The starting design is an antibody Fv modelled against the Holliday junction resolvase RecU from Clostridium, possibly a single domain of that protein.

Target sequence: MQNQGKKFEQDFYNSFLSSHKKVFIYRLRDSSSAWNIGEKGRFTISNMCDFIAFYKKLLLLELKSFRGKSCPFTNIKKHQVVEMYNSQKNCDDVKAFFIFNFRDLKETYAVNINYIYNIYTERTRKSVSLNFCKENGTLIGQEIKRTRYSYNLKKFLEDIA

Starting design: VH: QVKLVESGGGVVQPGRSLRLSCEASGFSVSSHAMHWVRQAPGKGLEWVAVIPRNGGNKYYADSVKGRFTISRDNSKNTVFMQMDSLRAEDTAVYYCHRRYGDDDYGSDYWGQGTLVTVSS VL: DIQMTQSPSTLSASVGDRVTITCRASQFIDDELAWYQQKPGKAPKLLIYKASTLESGVPSRFSGSGSETHFTLTISSLQPDDVATYYCQETYDLPYTFGQGTKVEIK

Predicted structure:
Amino acid sequence: MQNQGKKFEQDFYNSFLSSHKKVFIYRLRDSSSAWNIGEKGRFTISNMCDFIAFYKKLLLLELKSFRGKSCPFTNIKKHQVVEMYNSQKNCDDVKAFFIFNFRDLKETYAVNINYIYNIYTERTRKSVSLNFCKENGTLIGQEIKRTRYSYNLKKFLEDIA
Amino acid sequence: QVKLVESGGGVVQPGRSLRLSCEASGFSVSSHAMHWVRQAPGKGLEWVAVIPRNGGNKYYADSVKGRFTISRDNSKNTVFMQMDSLRAEDTAVYYCHRRYGDDDYGSDYWGQGTLVTVSS
Amino acid sequence: DIQMTQSPSTLSASVGDRVTITCRASQFIDDELAWYQQKPGKAPKLLIYKASTLESGVPSRFSGSGSETHFTLTISSLQPDDVATYYCQETYDLPYTFGQGTKVEIK
Repeated sequence: MQNQGKKFEQDFYNSFLSSHKKVFIYRLRDSSSAWNIGEKGRFTISNMCDFIAFYKKLLLLELKSFRGKSCPFTNIKKHQVVEMYNSQKNCDDVKAFFIFNFRDLKETYAVNINYIYNIYTERTRKSVSLNFCKENGTLIGQEIKRTRYSYNLKKFLEDIA
Repeated sequence: QVKLVESGGGVVQPGRSLRLSCEASGFSVSSHAMHWVRQAPGKGLEWVAVIPRNGGNKYYADSVKGRFTISRDNSKNTVFMQMDSLRAEDTAVYYCHRRYGDDDYGSDYWGQGTLVTVSS
Repeated sequence: DIQMTQSPSTLSASVGDRVTITCRASQFIDDELAWYQQKPGKAPKLLIYKASTLESGVPSRFSGSGSETHFTLTISSLQPDDVATYYCQETYDLPYTFGQGTKVEIK
């Protein structure tokens, strides 16, 4: 009974690890436990993104898995958008991406934070759409292997170079 | 001032190839998705192809998939369309189009078009 | 693929008339619809995007409305300069499909 988003994250992680000999990827763990110091111990620390990774540049990766043809902005945390954007803006060797997994369509796209930031802050849309991902992002191929997905990251890694 | 200028159209026999060019000025072709749209004589508009702003996966209309290849050369600020195995039904004016984007509303630009005629 | 159906195919009206062109999508496209004007020998010109937003420099007599599958372009008072062919285009999912066009004439 595993969360479909967690399955996507694990499959992506495994695929990234096997994609090239010179890669690094690390899952940033959210604290799911409140610190027990009165009411102050009830806060949860929220990370900038799901993964930090390396291939020629430092990669900040936020993964979203959902059904339908759009990811609503209500499912995207403002602090993640802003922090990832500023990290990329402030360092040429940092690249930040949202990875959108359209589960029922079996399509996955990497979209640079700059384009997400623009539509998020302009508030001209309510969501990140499939066509936006196609025009502004990199398709990440996928295939089912028994009961799990394998993601083809070759094109994504090439675009980083 | 944004400007798009197509070239490379002409009259060719079926089965032959042509390469269309779209030279951009006033912006970098690497900063926007770039489209080709065609219009057969006396007919409506048909979307043909797009190259994403990051140069990633290209998309094609089914009618041209496998025969046409969109590409670009950033150093020449030019988008290309290689058209192979041309057919009579490919006869059209071909437009280069920078479509308004979700982060660039009010910025929609077309070239003047270049005519491709495929006849024996 | 999404099919876009425009009506009417040809429309003839007098100067000053209110003109309405409709566009129907074969499936849900939210508000991802554009309207283009094309005069003979010219490239298309964007009038309306996101179903209802007027492009800069387009006369205010043009307006767009609708959502989901049914959309309307309205010219509140037809002018001689409005003689053209009008196309809707969905921008919801590739390939971005155009309607077949509506030719507007002055009688």

Numbering is sequential along each chain; H: and L: mark the antibody's heavy and light chains, and unprefixed residues belong to the target. The Fv sits against a largely helical surface and its adjoining loops. H:Ala33, H:Pro52, H:Arg99 and L:Tyr96 surround Glu135, while CDR-H2 extends toward Asn136, Thr138 and Leu139. H:Asp102 and L:Glu32 form salt bridges with Arg125, and L:Asp93 with Lys69 and Lys134.

All structures and effects on binding described here are computed, and none has been tested experimentally. Each step mutates the incumbent, the best design so far, and is judged against it.

## Step 1: L:D93Y

L:D93Y is predicted to be strongly deleterious. The CDR-L3 aspartate pairs with Lys69 and Lys134, whereas the tyrosine variant cannot be placed reliably on the target. A bulky neutral ring is probably a poor substitute for a carboxylate between lysines.

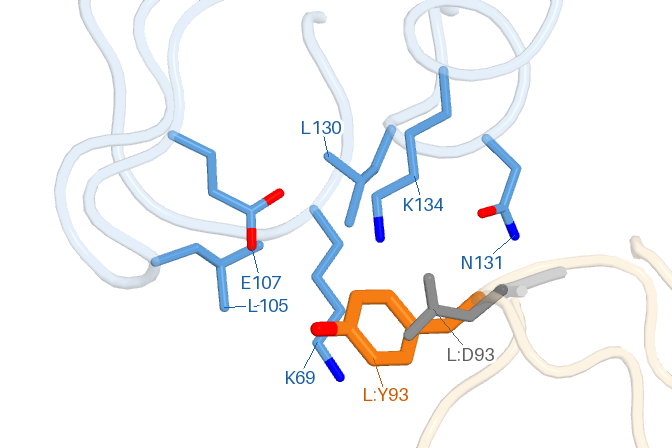
L:D93Y near Lys69 and Lys134, with the old side chain gray, the new one orange and target residues blue. The close-ups each come from a single predicted structure, whose polar contacts are dashed; only those that persist from model to model count as bonds in the text.

## Step 2: H:A33L, H:R53K, H:Y59N

Together, H:A33L, H:R53K and H:Y59N are expected to hurt severely. In the incumbent, H:Ala33 touches Glu135, H:Arg53 lies against Tyr115 and hydrogen-bonds to Asn136 and the Glu135 backbone, and H:Tyr59 rests on Lys134. The variant has no dependable binding geometry, and this step cannot apportion the blame.

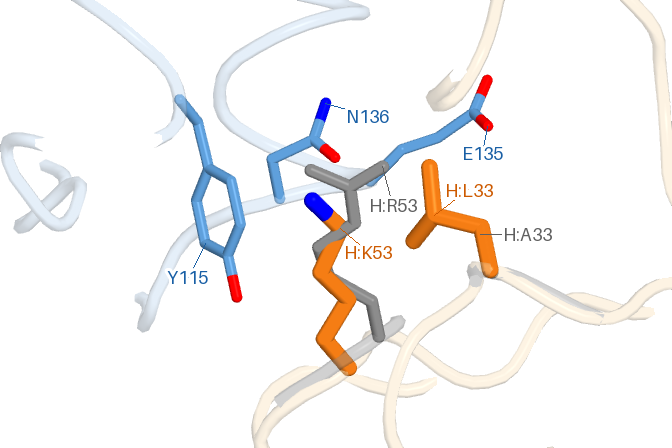
H:R53K and H:A33L, superimposed on the incumbent's pose, with Tyr115, Glu135 and Asn136.

## Step 3: L:Y96E

Predicted affinity decreases sharply with L:Y96E. The tyrosine contacts Asn131 and hydrogen-bonds to Glu135; with glutamate, the modelled arrangement becomes uncertain. Losing the ring while placing a negative charge beside Glu135 is the likely cause.

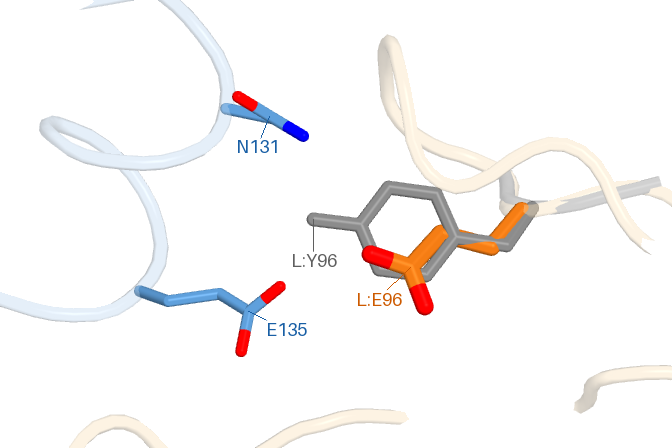
L:Y96E, superimposed on the incumbent's pose, with Asn131 and Glu135.

## Step 4: H:A33P, H:G56S, L:T91V

The combination of H:A33P, H:G56S and L:T91V is predicted to improve binding. Proline retains the CDR-H1 contact with Glu135, and valine keeps the backbone hydrogen bond to Asn131. Serine rests against Lys155, which glycine only grazed. Added contact or stiffer loops could contribute, but no single mutation can be credited. All three enter the incumbent.

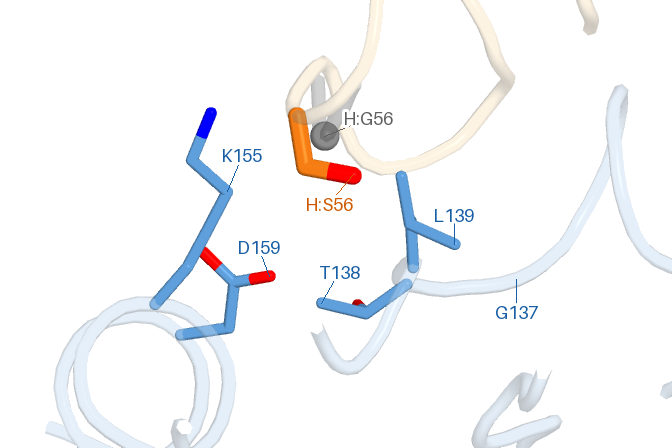
H:G56S with Gly137, Thr138, Lys155 and Asp159.

## Step 5: H:S56G, L:Y92W, L:L94I

H:S56G, L:Y92W and L:L94I are jointly predicted to impair binding greatly. Glycine gives up the Lys155 contact, and isoleucine, branched nearer the backbone than leucine, scarcely reaches Lys134. Tryptophan preserves tyrosine's contact with Lys69. The whole Fv also shifts, further obscuring individual effects.

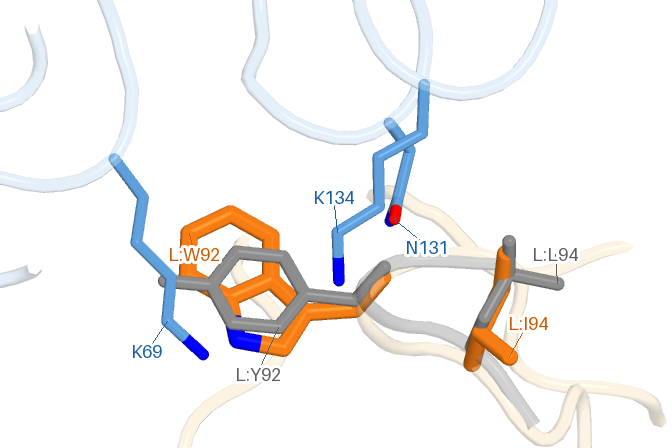
L:Y92W and L:L94I with Lys69, Asn131 and Lys134.

## Step 6: H:P52N, H:D103V, L:Y92T

With H:P52N, H:D103V and L:Y92T, predicted affinity decreases. Asparagine stays against Glu135 and adds hydrogen bonds to the Lys134 and Gly137 backbone. However, valine keeps Asn118 while losing Ile119 and Phe132, and the short threonine leaves Lys69. Hydrogen bonds from H:His35 to Glu135 and H:Asn54 to Gly137 disappear, as does the L:Asp93–Lys134 salt bridge. These losses apparently outweigh the gains.

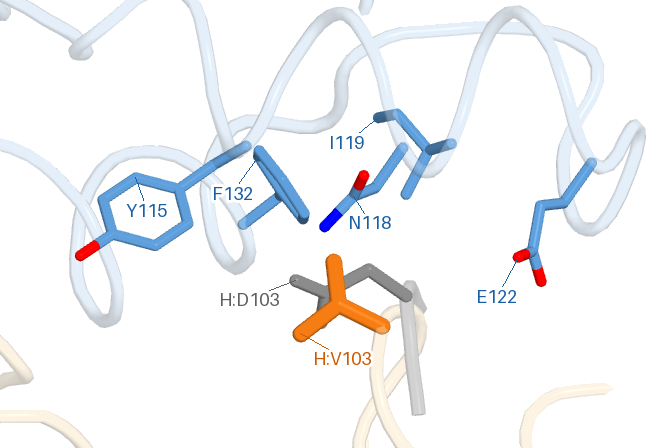
H:D103V with Asn118, Ile119 and Phe132.

## Step 7: H:V50Y, L:K50D, L:Y92W

A strongly deleterious effect is predicted for H:V50Y, L:K50D and L:Y92W together. Beforehand, H:Val50 skims Glu135, L:Lys50 lies near the similarly charged Arg125, and L:Tyr92 contacts Lys69. No credible complex emerges afterward. The charge reversal looks attractive in isolation, but the enlarged side chains may mask any benefit.

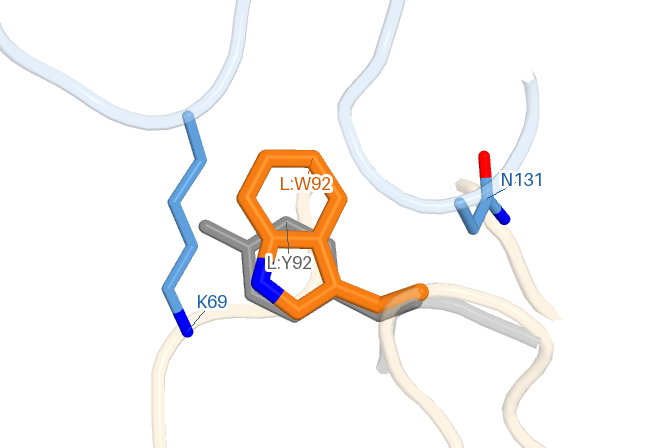
L:Y92W, superimposed on the incumbent's pose, with Lys69 and Asn131.

## Step 8: L:Y92R

L:Y92R is predicted to be beneficial and is carried forward. Arginine maintains contact with Lys69 despite their like charges, while the L:Asp93–Lys134 salt bridge is lost. Elsewhere, H:Asp102 reaches Ile119 and L:Lys50 hydrogen-bonds to the Thr124 backbone. The local chemistry does not explain the gain, which may reflect these more distant adjustments.

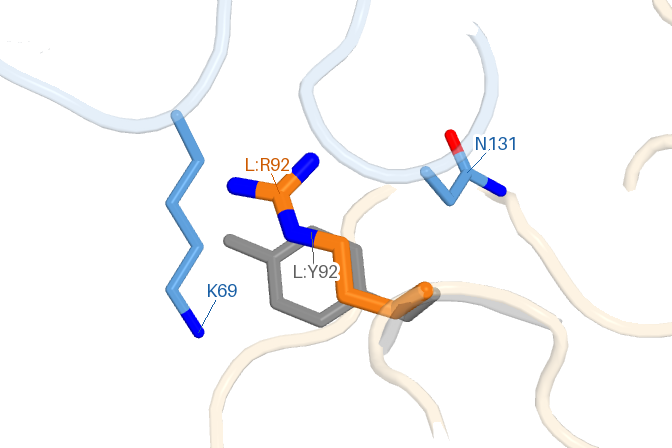
L:Y92R with Lys69 and Asn131.

## Step 9: H:D103F

H:D103F is expected to hurt considerably. The CDR-H3 aspartate touches Asn118 and Phe132, and phenylalanine extends this to Tyr115, Ile119 and Asn136. Yet H:Tyr105 and L:Lys50 lose their hold on Thr124, although hydrogen bonds form elsewhere to Lys155 and Asn131. Broader hydrophobic contact does not seem to compensate for replacing the small polar residue.

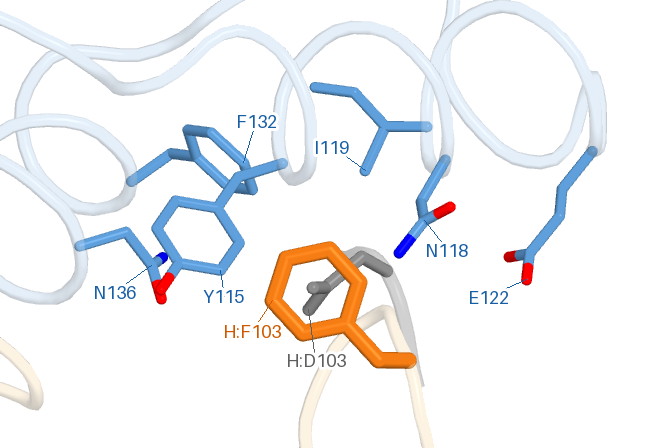
H:D103F with Tyr115, Asn118, Ile119, Phe132 and Asn136.

## Step 10: H:D103V

On its own, H:D103V is predicted to impair binding. Valine keeps Phe132 and trades Asn118 for Tyr115, while H:Tyr105 gains a hydrogen bond to Thr124. These contacts offer no clear explanation. Since both hydrophobic replacements fare worse, aspartate's polarity or its influence on loop shape may matter.

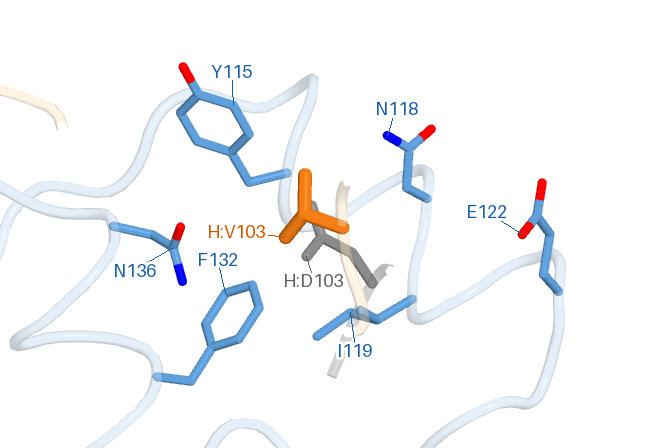
H:D103V with Tyr115, Asn118 and Phe132.

## Step 11: H:P33G

H:P33G brings a large decrease in predicted affinity. Proline lies against Glu135, whereas glycine makes no persistent target contact. H:Asp102, H:Asp103 and L:Lys50 also lose interactions with Ile119, Phe132 and Thr124, respectively. Removing the side chain plausibly leaves a gap and loosens the surrounding loops.

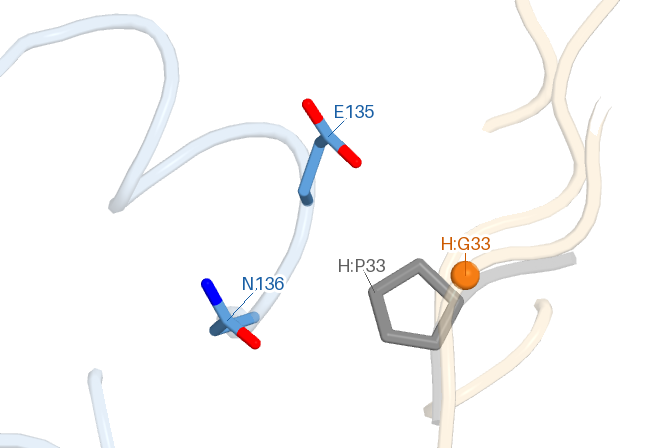
H:P33G with Glu135 and Asn136.

## Step 12: H:N57Q

H:N57Q is predicted to be neutral, so the incumbent stands. Either amide rests against Leu139. Elsewhere, gains at Arg125 and Asn131 accompany a lost contact with Ile119. This part of CDR-H2 appears to tolerate an extra methylene.

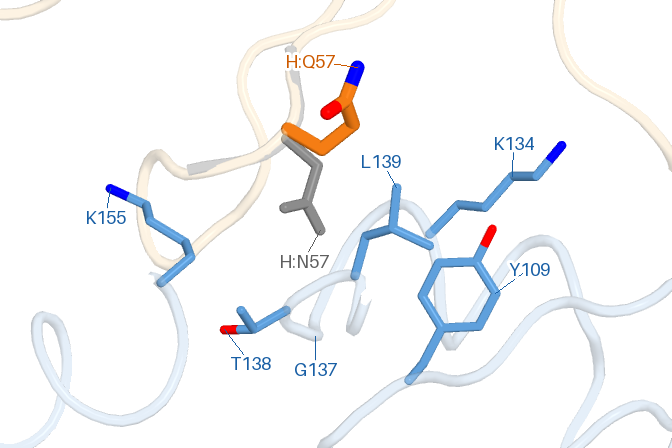
H:N57Q with Thr138, Leu139 and Lys155.

## Step 13: H:P33Q, H:V50F, H:S56T

Combining H:P33Q, H:V50F and H:S56T is predicted to be highly deleterious. Glutamine adds a hydrogen bond to Glu135, and phenylalanine contacts that residue more fully than valine. Threonine turns serine's glancing contacts into a Gly137 backbone hydrogen bond and firmer contact with Lys155. However, H:His35 loses its bond to Glu135, and CDR-H3 loses contacts with Ile119 and Phe132. Crowding around Glu135 is a possible cause.

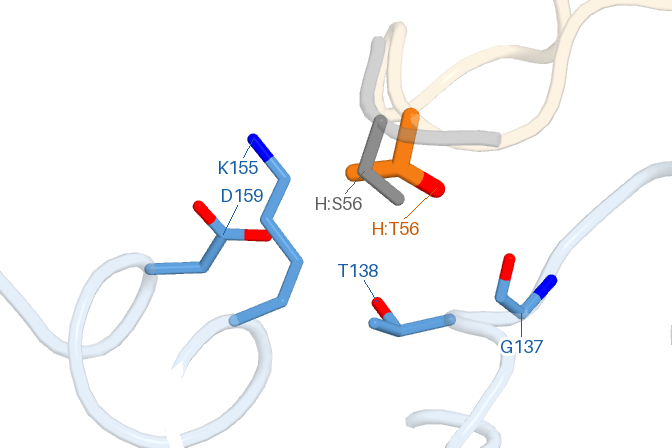
H:S56T with Gly137, Thr138, Lys155 and Asp159.

## Step 14: H:D102F

H:D102F is expected to hurt. Phenylalanine remains against Arg125 and Phe132 and exchanges Ile119 for Asn131, but cannot reproduce aspartate's salt bridge with Arg125. Neighbouring H:Asp103 also leaves Phe132. Charge pairing seems more valuable here than aromatic surface.

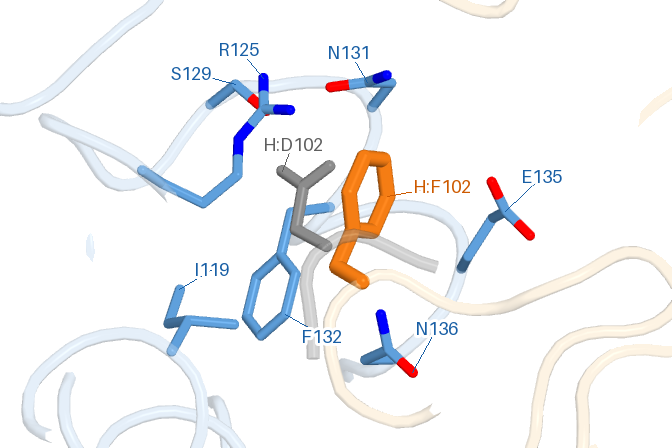
H:D102F with Ile119, Arg125, Asn131 and Phe132.

## Step 15: H:N54P

Predicted affinity increases with H:N54P, which joins the incumbent. Asparagine's hydrogen bonds to Gly137, Thr138 and Asp159 give way to proline's close contact with Asn136 and Gly137. H:Ser56 now bonds to Asp159, and H:Tyr105 and L:Lys50 engage Arg125, though H:Asp102 leaves Ile119. Proline may hold CDR-H2 in a shape that suits the target loop.

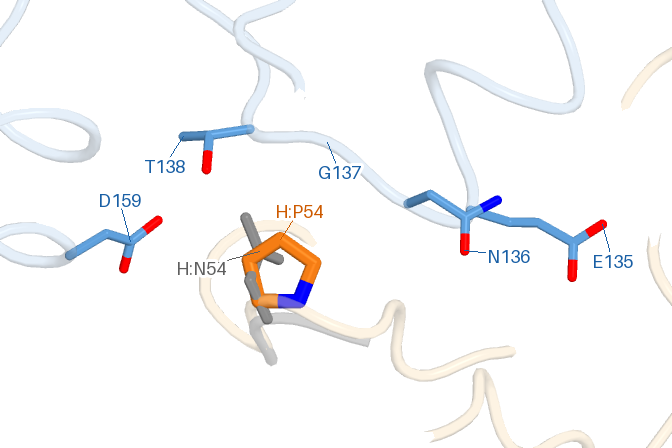
H:N54P with Asn136, Gly137, Thr138 and Asp159.

## Step 16: H:P33L

H:P33L is predicted to impair binding severely. Proline's contact with Glu135 gives way to a complex that cannot be modelled with assurance. Alongside the glycine result and the earlier combinations containing leucine or glutamine, this suggests a space that needs filling but admits only a compact side chain.

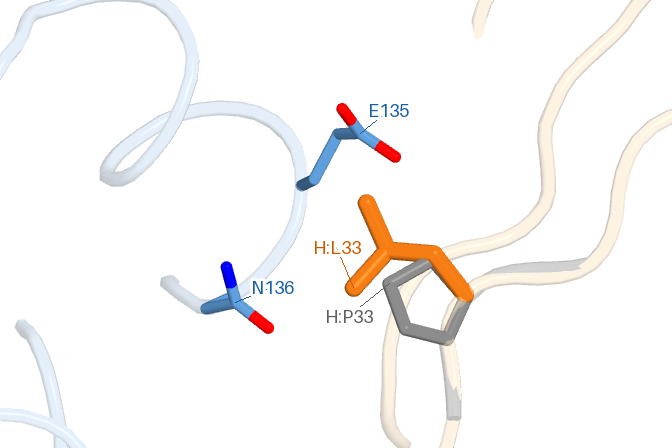
H:P33L, superimposed on the incumbent's pose, with Glu135 and Asn136.

## Step 17: L:L94D

L:L94D is predicted to be deleterious. Leucine's nonpolar contact with Lys134 becomes a salt bridge, and L:Asp93 switches from Lys69 to Lys134 as well. L:Glu32 loses its hydrogen bond to Asn131, while the heavy chain gains contacts with Lys155 and Ile119. Concentrating charge on one lysine apparently fails to repay the losses.

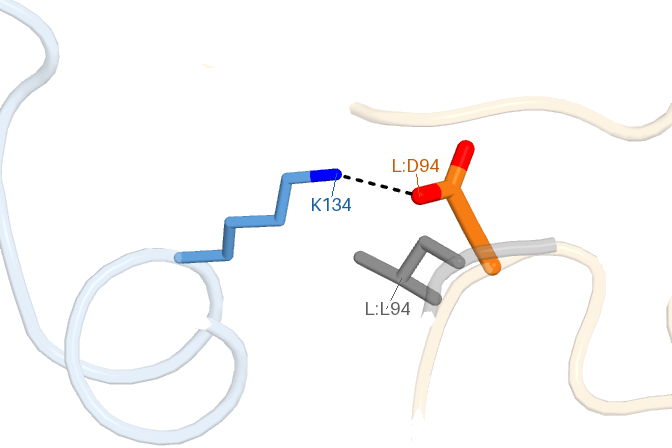
L:L94D with Lys134.

## The resulting design

The best design is that of step 15, carrying H:A33P, H:N54P, H:G56S, L:T91V and L:Y92R. Its interface is modelled confidently, and it is predicted to bind far better than the starting Fv.

Final design: VH: QVKLVESGGGVVQPGRSLRLSCEASGFSVSSHPMHWVRQAPGKGLEWVAVIPRPGSNKYYADSVKGRFTISRDNSKNTVFMQMDSLRAEDTAVYYCHRRYGDDDYGSDYWGQGTLVTVSS VL: DIQMTQSPSTLSASVGDRVTITCRASQFIDDELAWYQQKPGKAPKLLIYKASTLESGVPSRFSGSGSETHFTLTISSLQPDDVATYYCQEVRDLPYTFGQGTKVEIK

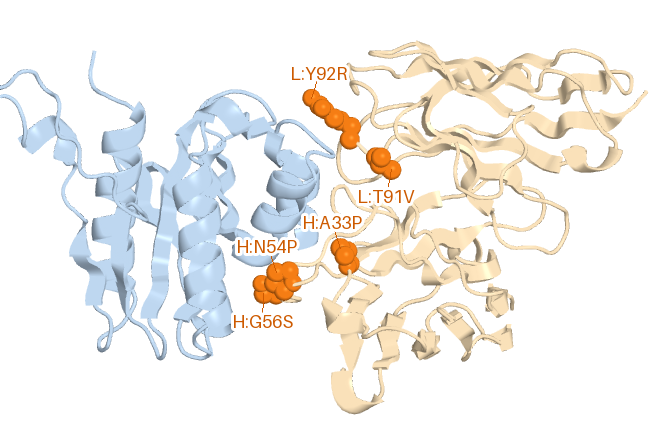
The final complex, with the target pale blue, the binder pale orange and side chains that differ from the start as orange spheres.

## What the target wants from a binder

The predictions favor an interface centred on Glu135, with H:Arg99 supplying a positive charge, H:His35 and L:Tyr96 supplying hydrogen bonds, and compact residues at H:33 and H:52 alongside. In CDR-H2, they favor proline at H:54 against Asn136 and Gly137 and accept either amide at H:57. The best model also retains H:Arg53 against Tyr115 and Asn136, and H:Ser56 beside Asp159, though neither was varied alone.

At the basic patches, they favor aspartate at H:102 for Arg125, supported by L:Asp31 and L:Glu32, and at L:93 for Lys69, with leucine at L:94 against Lys134. Arginine is preferred to tyrosine at L:92, although it is not among the final model's steady contacts.

The predictions disfavor glycine or bulk at H:33, an acid at L:94 or L:96, and the hydrophobic or aromatic replacements tried for the aspartates at H:102, H:103 and L:93. Extra contacts alone are a poor guide, since several variants that gain them are predicted to bind less well.